Predicted changes at a nanobody interface with UPF0201 protein CVV28_09545

The target is UPF0201 protein CVV28_09545, from Methanobacteriales.

Target sequence: MECLVEISSKINLTEDPEKVKKSIHNIFPKGNIQQDADKFFLKGNKDLLNNFKKTLEKREIIAVARLIMDNSLNDNTLTFYISKQTAFVNEINFSEGNSPLGDIQIKIDSSNLEEVLNWLAPIEEFDKF

Starting nanobody, numbered sequentially along the chain: QVQLQESGGGLVQAGGSLRLSCAASRSGLYIAIRNWYRQPPGMQRELVATIDKYGSADYADSVKGRFTISRDRARNTVYLQMNSLKPEDTGVYYCNARILIVSEQRFVDYWGQGTQVTVSS

The structures here are computed models, and the verdicts on each variant come from predicted interface scores, not from measured affinities.

The first variant carried two mutations, Asp58 to Tyr in CDR2 and Gln105 to Val in CDR3. It was much less likely to bind than the parent sequence, by the model, so the starting sequence stayed the parent. Asp58 had rested against the target's Phe129, while the Gln105 side chain hydrogen-bonded to the target backbone at Ile92 and Phe94. The variant gave no reliable placement. Valine's side chain cannot form hydrogen bonds, which may have contributed.

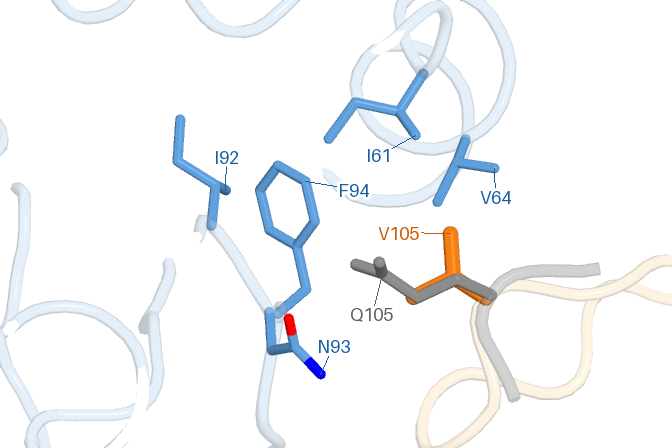
Gln105 to Val, laid onto the parent's pose, with the old side chain in gray, the new one in orange and target residues, including Ile92, Asn93 and Phe94, in blue. The close-ups each come from a single predicted structure, whose polar contacts are dashed; the text goes by what most predictions agree on, which may be fewer bonds.

The next variant combined Arg34 to Ser in CDR1 with Gln105 to Asn. It ranked worse than the parent sequence, which was kept. Arg34 had made no steady contact with the target, whereas Gln105 held the backbone bonds just described. Asparagine is also polar but shorter, so it may have reached those partners less well; the model could not place this variant dependably either.

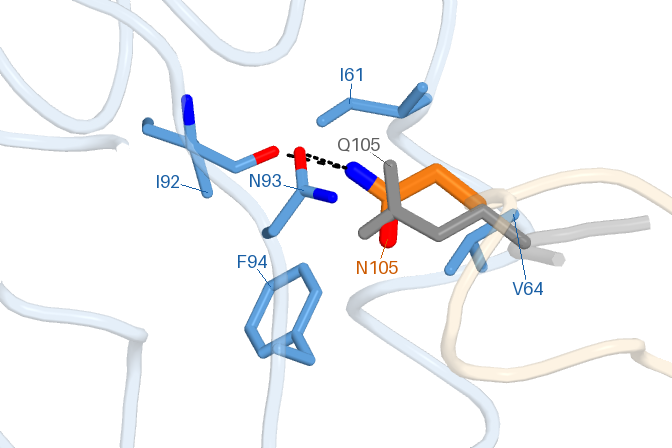
Gln105 to Asn, near target residues Ile92, Asn93 and Phe94.

Tyr54 to Phe in CDR2 and Phe107 to Ile in CDR3 came together next. The pair was expected to hurt binding, and neither mutation was kept. In the parent, Tyr54 hydrogen-bonded to the target's Asp70 and touched Ile123, while Phe107 lay against Ala63 and Leu67. Phenylalanine lacks the hydroxyl group of tyrosine, and isoleucine lacks an aromatic ring; either loss might matter, but with no trustworthy pose they cannot be separated.

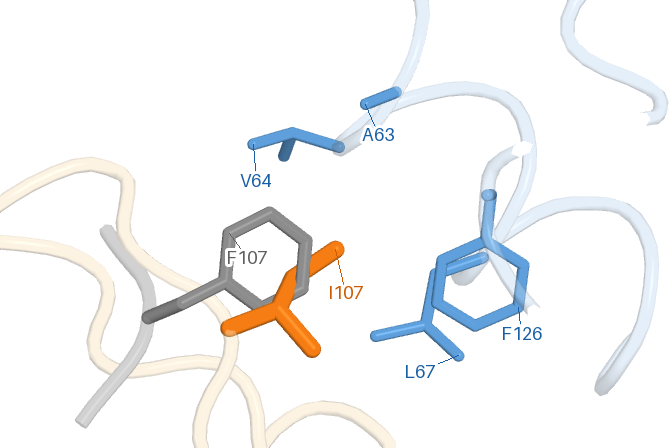
Phe107 to Ile, with target residues Ala63, Val64, Leu67 and Phe126.

A triple variant followed: Arg34 to Ser, Asp52 to Ser and Asp58 to Lys. It was predicted to boost binding, and all three mutations went into the new parent sequence. This came despite the loss of a salt bridge between Asp52 and the target's Lys128. Ser34 and Ser52 made no steady contact, Lys58 still lay on Phe129, and Tyr54 gained contact with Arg66. Lysine's positive charge may suit a region containing the target's Asp127, though no new salt bridge appeared.

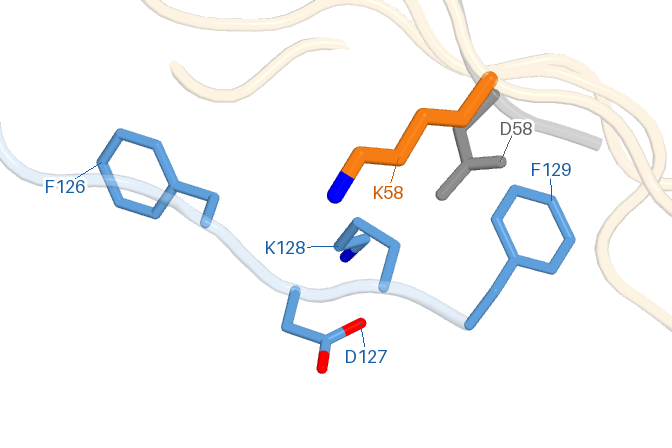
Asp58 to Lys, beside target residues Asp127, Lys128 and Phe129.

Two neighboring CDR1 mutations were then tested, Tyr30 to Phe and Ile31 to Gln. The variant ranked far worse than the parent sequence, which did not change. Tyr30 had covered the target's Leu67, Ile68 and Asn71, while Ile31 only grazed Leu67. The new pose was too uncertain to read. Phenylalanine keeps the ring but loses the hydroxyl, and glutamine is more polar than isoleucine; the contacts do not show which change mattered.

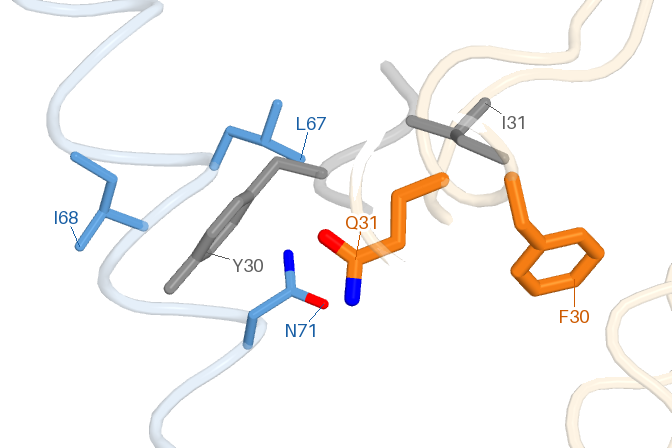
Tyr30 to Phe and Ile31 to Gln, laid onto the parent's pose, with target residues Leu67, Ile68 and Asn71.

Tyr30 to Pro was next, paired with Lys53 to Gln in CDR2. Together they were predicted to diminish binding and were dropped. Pro30 kept contact with Leu67 but lost Ile68 and Asn71, consistent with its smaller, non-aromatic side chain. Gln53 still met Leu67 and hydrogen-bonded to Asp70, and Val102 gained a contact with Ser95. The loss at position 30 may have outweighed these, but the pairing leaves that open.

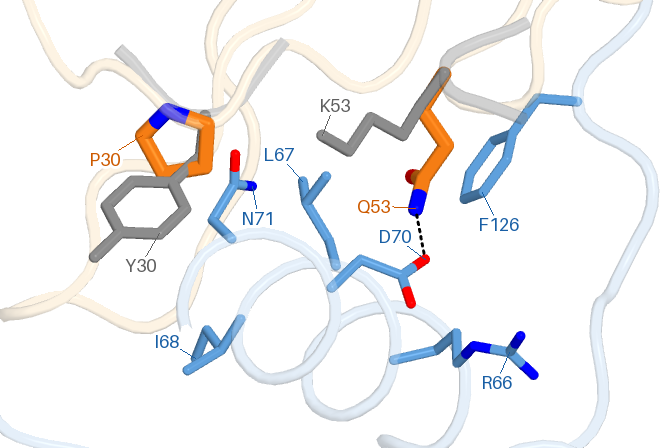
Tyr30 to Pro and Lys53 to Gln, near target residues Leu67, Ile68, Asp70 and Asn71.

Another triple variant held Lys53 to Tyr, Lys58 to Asp and Gln105 to Gly. The model expected a far weaker binder, and the parent sequence stood. Lys53 had touched Leu67 and Asp70, Lys58 had rested on Phe129, and Gln105 had gripped the backbone of Ile92 and Phe94. Glycine has no side chain with which to make those bonds, a plausible part of the problem. Without a dependable pose, Tyr53 cannot be judged from this result.

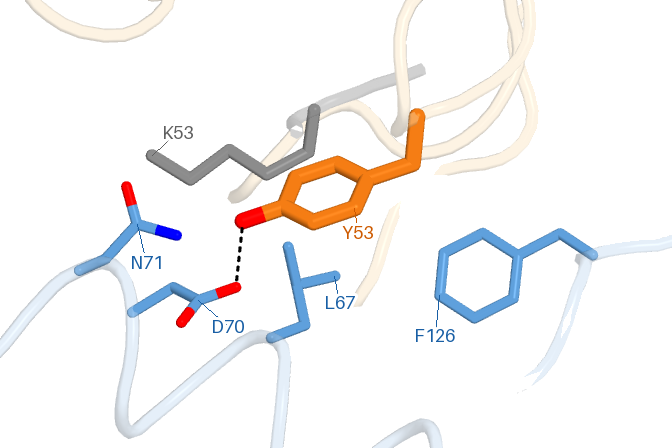
Lys53 to Tyr, with target residues Leu67, Asp70 and Asn71.

Ala32 to Leu in CDR1 was joined by Lys53 to Asn and Tyr54 to Ile. This variant was more likely to bind, by the model, and became the parent sequence with all three mutations. Leu32 now met Phe126, where Ala32 had only brushed Leu67; its larger hydrophobic side chain may have helped. Asn53 kept Leu67 and hydrogen-bonded to Asp70. Ile54 retained Ile123 but gave up Arg66 and the bond to Asp70, and Thr50 lost Phe129.

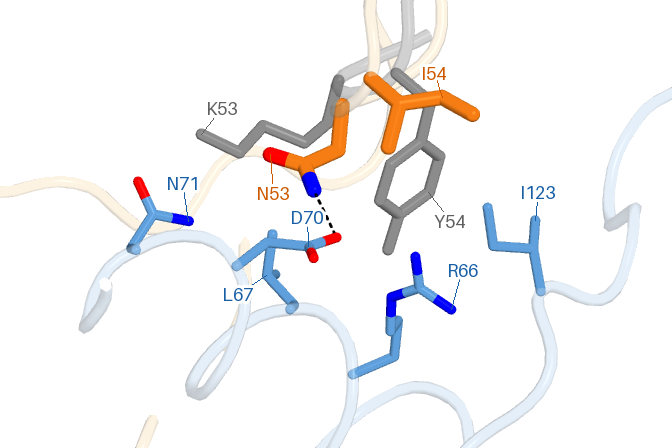
Lys53 to Asn and Tyr54 to Ile, near target residues Arg66, Leu67, Asp70 and Ile123.

Leu32 to Ile, Asn35 to Tyr and Tyr59 to Ile were introduced together. The result ranked far worse, so none was carried forward. Yet contacts were mostly added: Ile32 met both Leu67 and Phe126, Tyr35 lay against Lys128, and the binder's Tyr37 hydrogen-bonded to Lys128. Thr50 regained Phe129 and Lys58 reached Asp127, while position 59 changed little. These contacts do not explain the poor prediction.

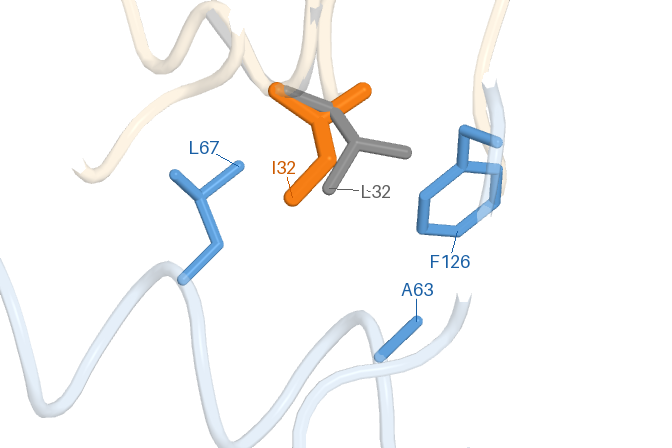
Leu32 to Ile, near target residues Ala63, Leu67 and Phe126.

The following variant carried Ile31 to Thr and Gln105 to Arg. It was predicted to be a much weaker binder, leaving the parent sequence as it was. Ile31 had made only slight contact with Leu67, while Gln105 still bonded to the backbone of Ile92 and Phe94. Arginine is longer and positively charged, so it may not have fitted glutamine's role, but the pose was too unsure to confirm this.

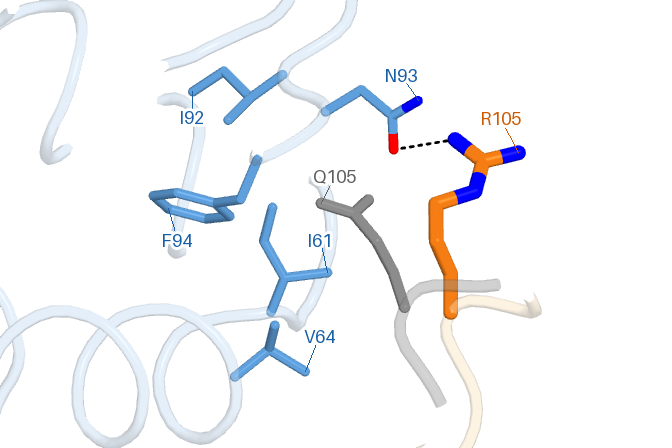
Gln105 to Arg, with target residues Ile92, Asn93 and Phe94.

Tyr30 to Asp and Leu32 to Met were tried side by side in CDR1. They were expected to hurt, and the parent sequence was retained. Asp30 kept only faint contact with Leu67 and Asn71, in keeping with the loss of an aromatic ring. Met32 met Ala63 and Ile123, but the whole pose moved: Asn53 lost Leu67 and its bond to Asp70, and Leu100 lost Val64. New contacts from Ile33 and Leu47 to Glu125 did not compensate in the prediction.

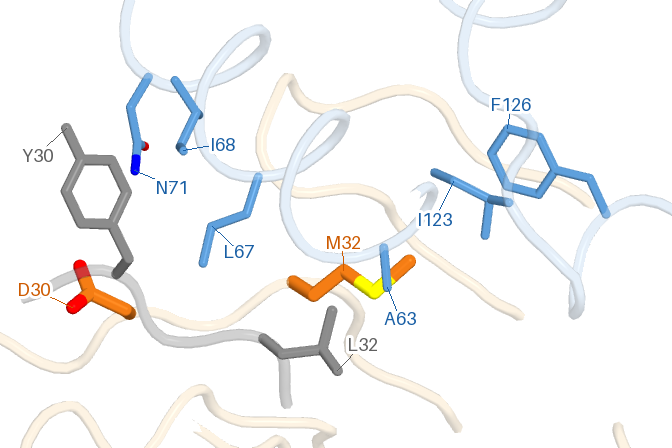
Tyr30 to Asp and Leu32 to Met, near target residues Leu67, Ile68, Asn71 and Ile123.

Next came Asn35 to Asp and Asn53 to His. The variant ranked better, and both mutations entered the parent sequence. Asn35 had made no steady contact; Asp35 formed a salt bridge with the target's Lys128, a natural match of opposite charges and a likely contributor. His53 kept Leu67 and the hydrogen bond to Asp70 while adding packing against Asp70.

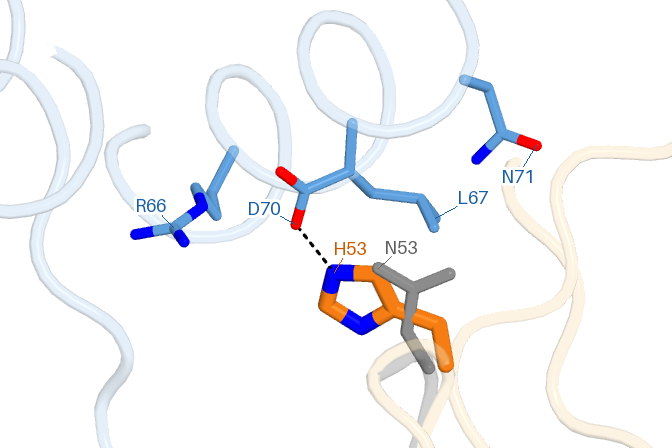
Asn53 to His, with target residues Arg66, Leu67, Asp70 and Asn71.

Leu32 to Tyr and His53 to Leu formed the next pair. Binding was predicted to fall sharply, and the parent sequence was unchanged. Tyr32 touched Ala63 and Leu67, and Leu53 met Arg66, Leu67 and Ile123. However, leucine's side chain cannot hydrogen-bond, so the link to Asp70 vanished, one possible reason for the drop. Bonds from Arg73 to Asn71 and from Gln105 to the Ile92 backbone also went, while Ser56 gained one to Glu125.

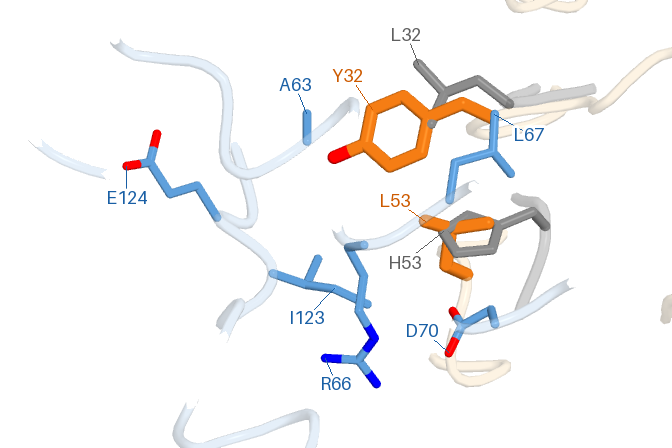
Leu32 to Tyr and His53 to Leu, near target residues Ala63, Arg66, Leu67 and Ile123.

Two adjacent CDR2 mutations followed, His53 to Tyr and Ile54 to Tyr. The model expected a stronger binder, and both became part of the parent sequence. Tyr53 kept Leu67 and the hydrogen bond to Asp70 and added Ile123. Tyr54 hydrogen-bonded to Arg66 and to the backbone of Ile123, and also touched Glu125. Tyrosine can offer both ring contacts and hydrogen bonds, which may explain the gain, even though Arg73 lost its bond to Asn71 and Gln105 its hold on Ile92 and Asn93.

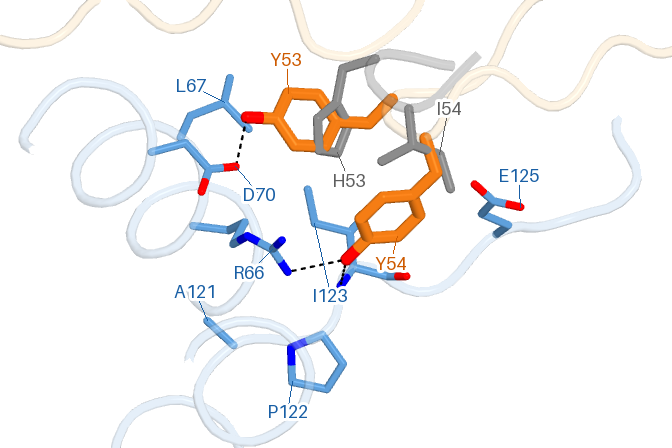
His53 to Tyr and Ile54 to Tyr, with the old binder laid onto the new pose, near target residues Arg66, Asp70, Ile123 and Glu125.

Ile31 to Val, Thr50 to Asp and Tyr54 to Gln were then combined. This variant was far less likely to bind, by the model, and was set aside. Val31 behaved much like Ile31, but Asp50 lost contact with Lys128, and Gln54 swapped its bonds to Arg66 and the Ile123 backbone for one to Asp127. The pose shifted, breaking the salt bridge between Asp35 and Lys128. Losing tyrosine's ring at position 54 may have contributed.

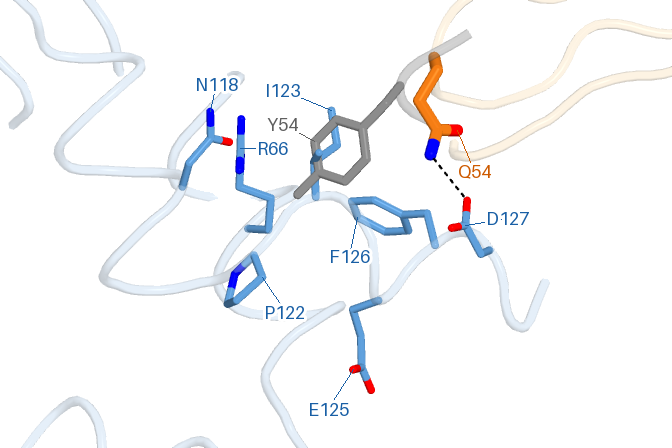
Tyr54 to Gln, near target residues Arg66, Ile123, Glu125 and Asp127.

The best design overall was therefore the variant with Tyr53 and Tyr54, which ranked far better than the starting sequence.

Final sequence: QVQLQESGGGLVQAGGSLRLSCAASRSGLYILISDWYRQPPGMQRELVATISYYGSAKYADSVKGRFTISRDRARNTVYLQMNSLKPEDTGVYYCNARILIVSEQRFVDYWGQGTQVTVSS

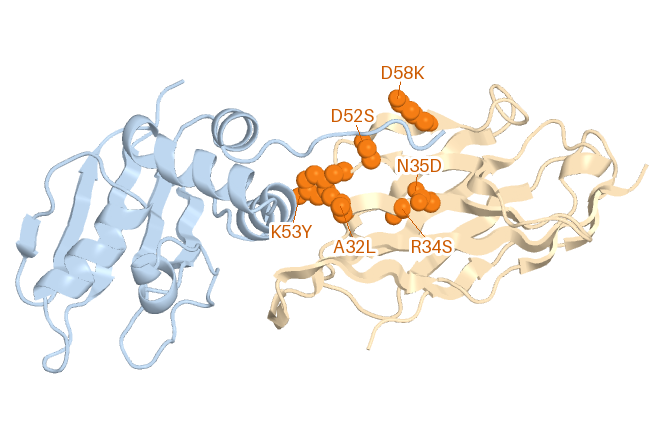
The whole final complex, with the target in pale blue, the binder in pale orange and the side chains that differ from the start as orange spheres.

Every variant combined mutations, so these lessons are what the predictions favor, not proof for any single residue. On the binder, the interface rests mainly on positions 30, 32, 35, 53, 54, 58, 105 and 107. The predictions favor an aromatic tyrosine at 30, facing the target's Leu67 and Asn71; Phe, Pro and Asp all appeared in losing variants. Position 32 seems to want leucine, since Ile, Met and Tyr fared poorly in combination. An acidic residue at 35 can pair with Lys128.

At 53, a side chain that reaches Leu67 and bonds to Asp70 looks useful, and tyrosine served in the final design, although it also appeared in one failed triple. Tyrosine at 54 suits Arg66 and Ile123, but isoleucine was once part of an improvement, so that preference is less certain. Lysine at 58 looks better than Asp or Tyr. Keep Gln105, whose side chain can bond to the target backbone; Val, Asn, Gly and Arg all came with losses. Keep Phe107 too, though only one replacement was tried. Finally, be wary of judging by contacts alone: the variant with Tyr35 gained several and was still predicted to bind far less well.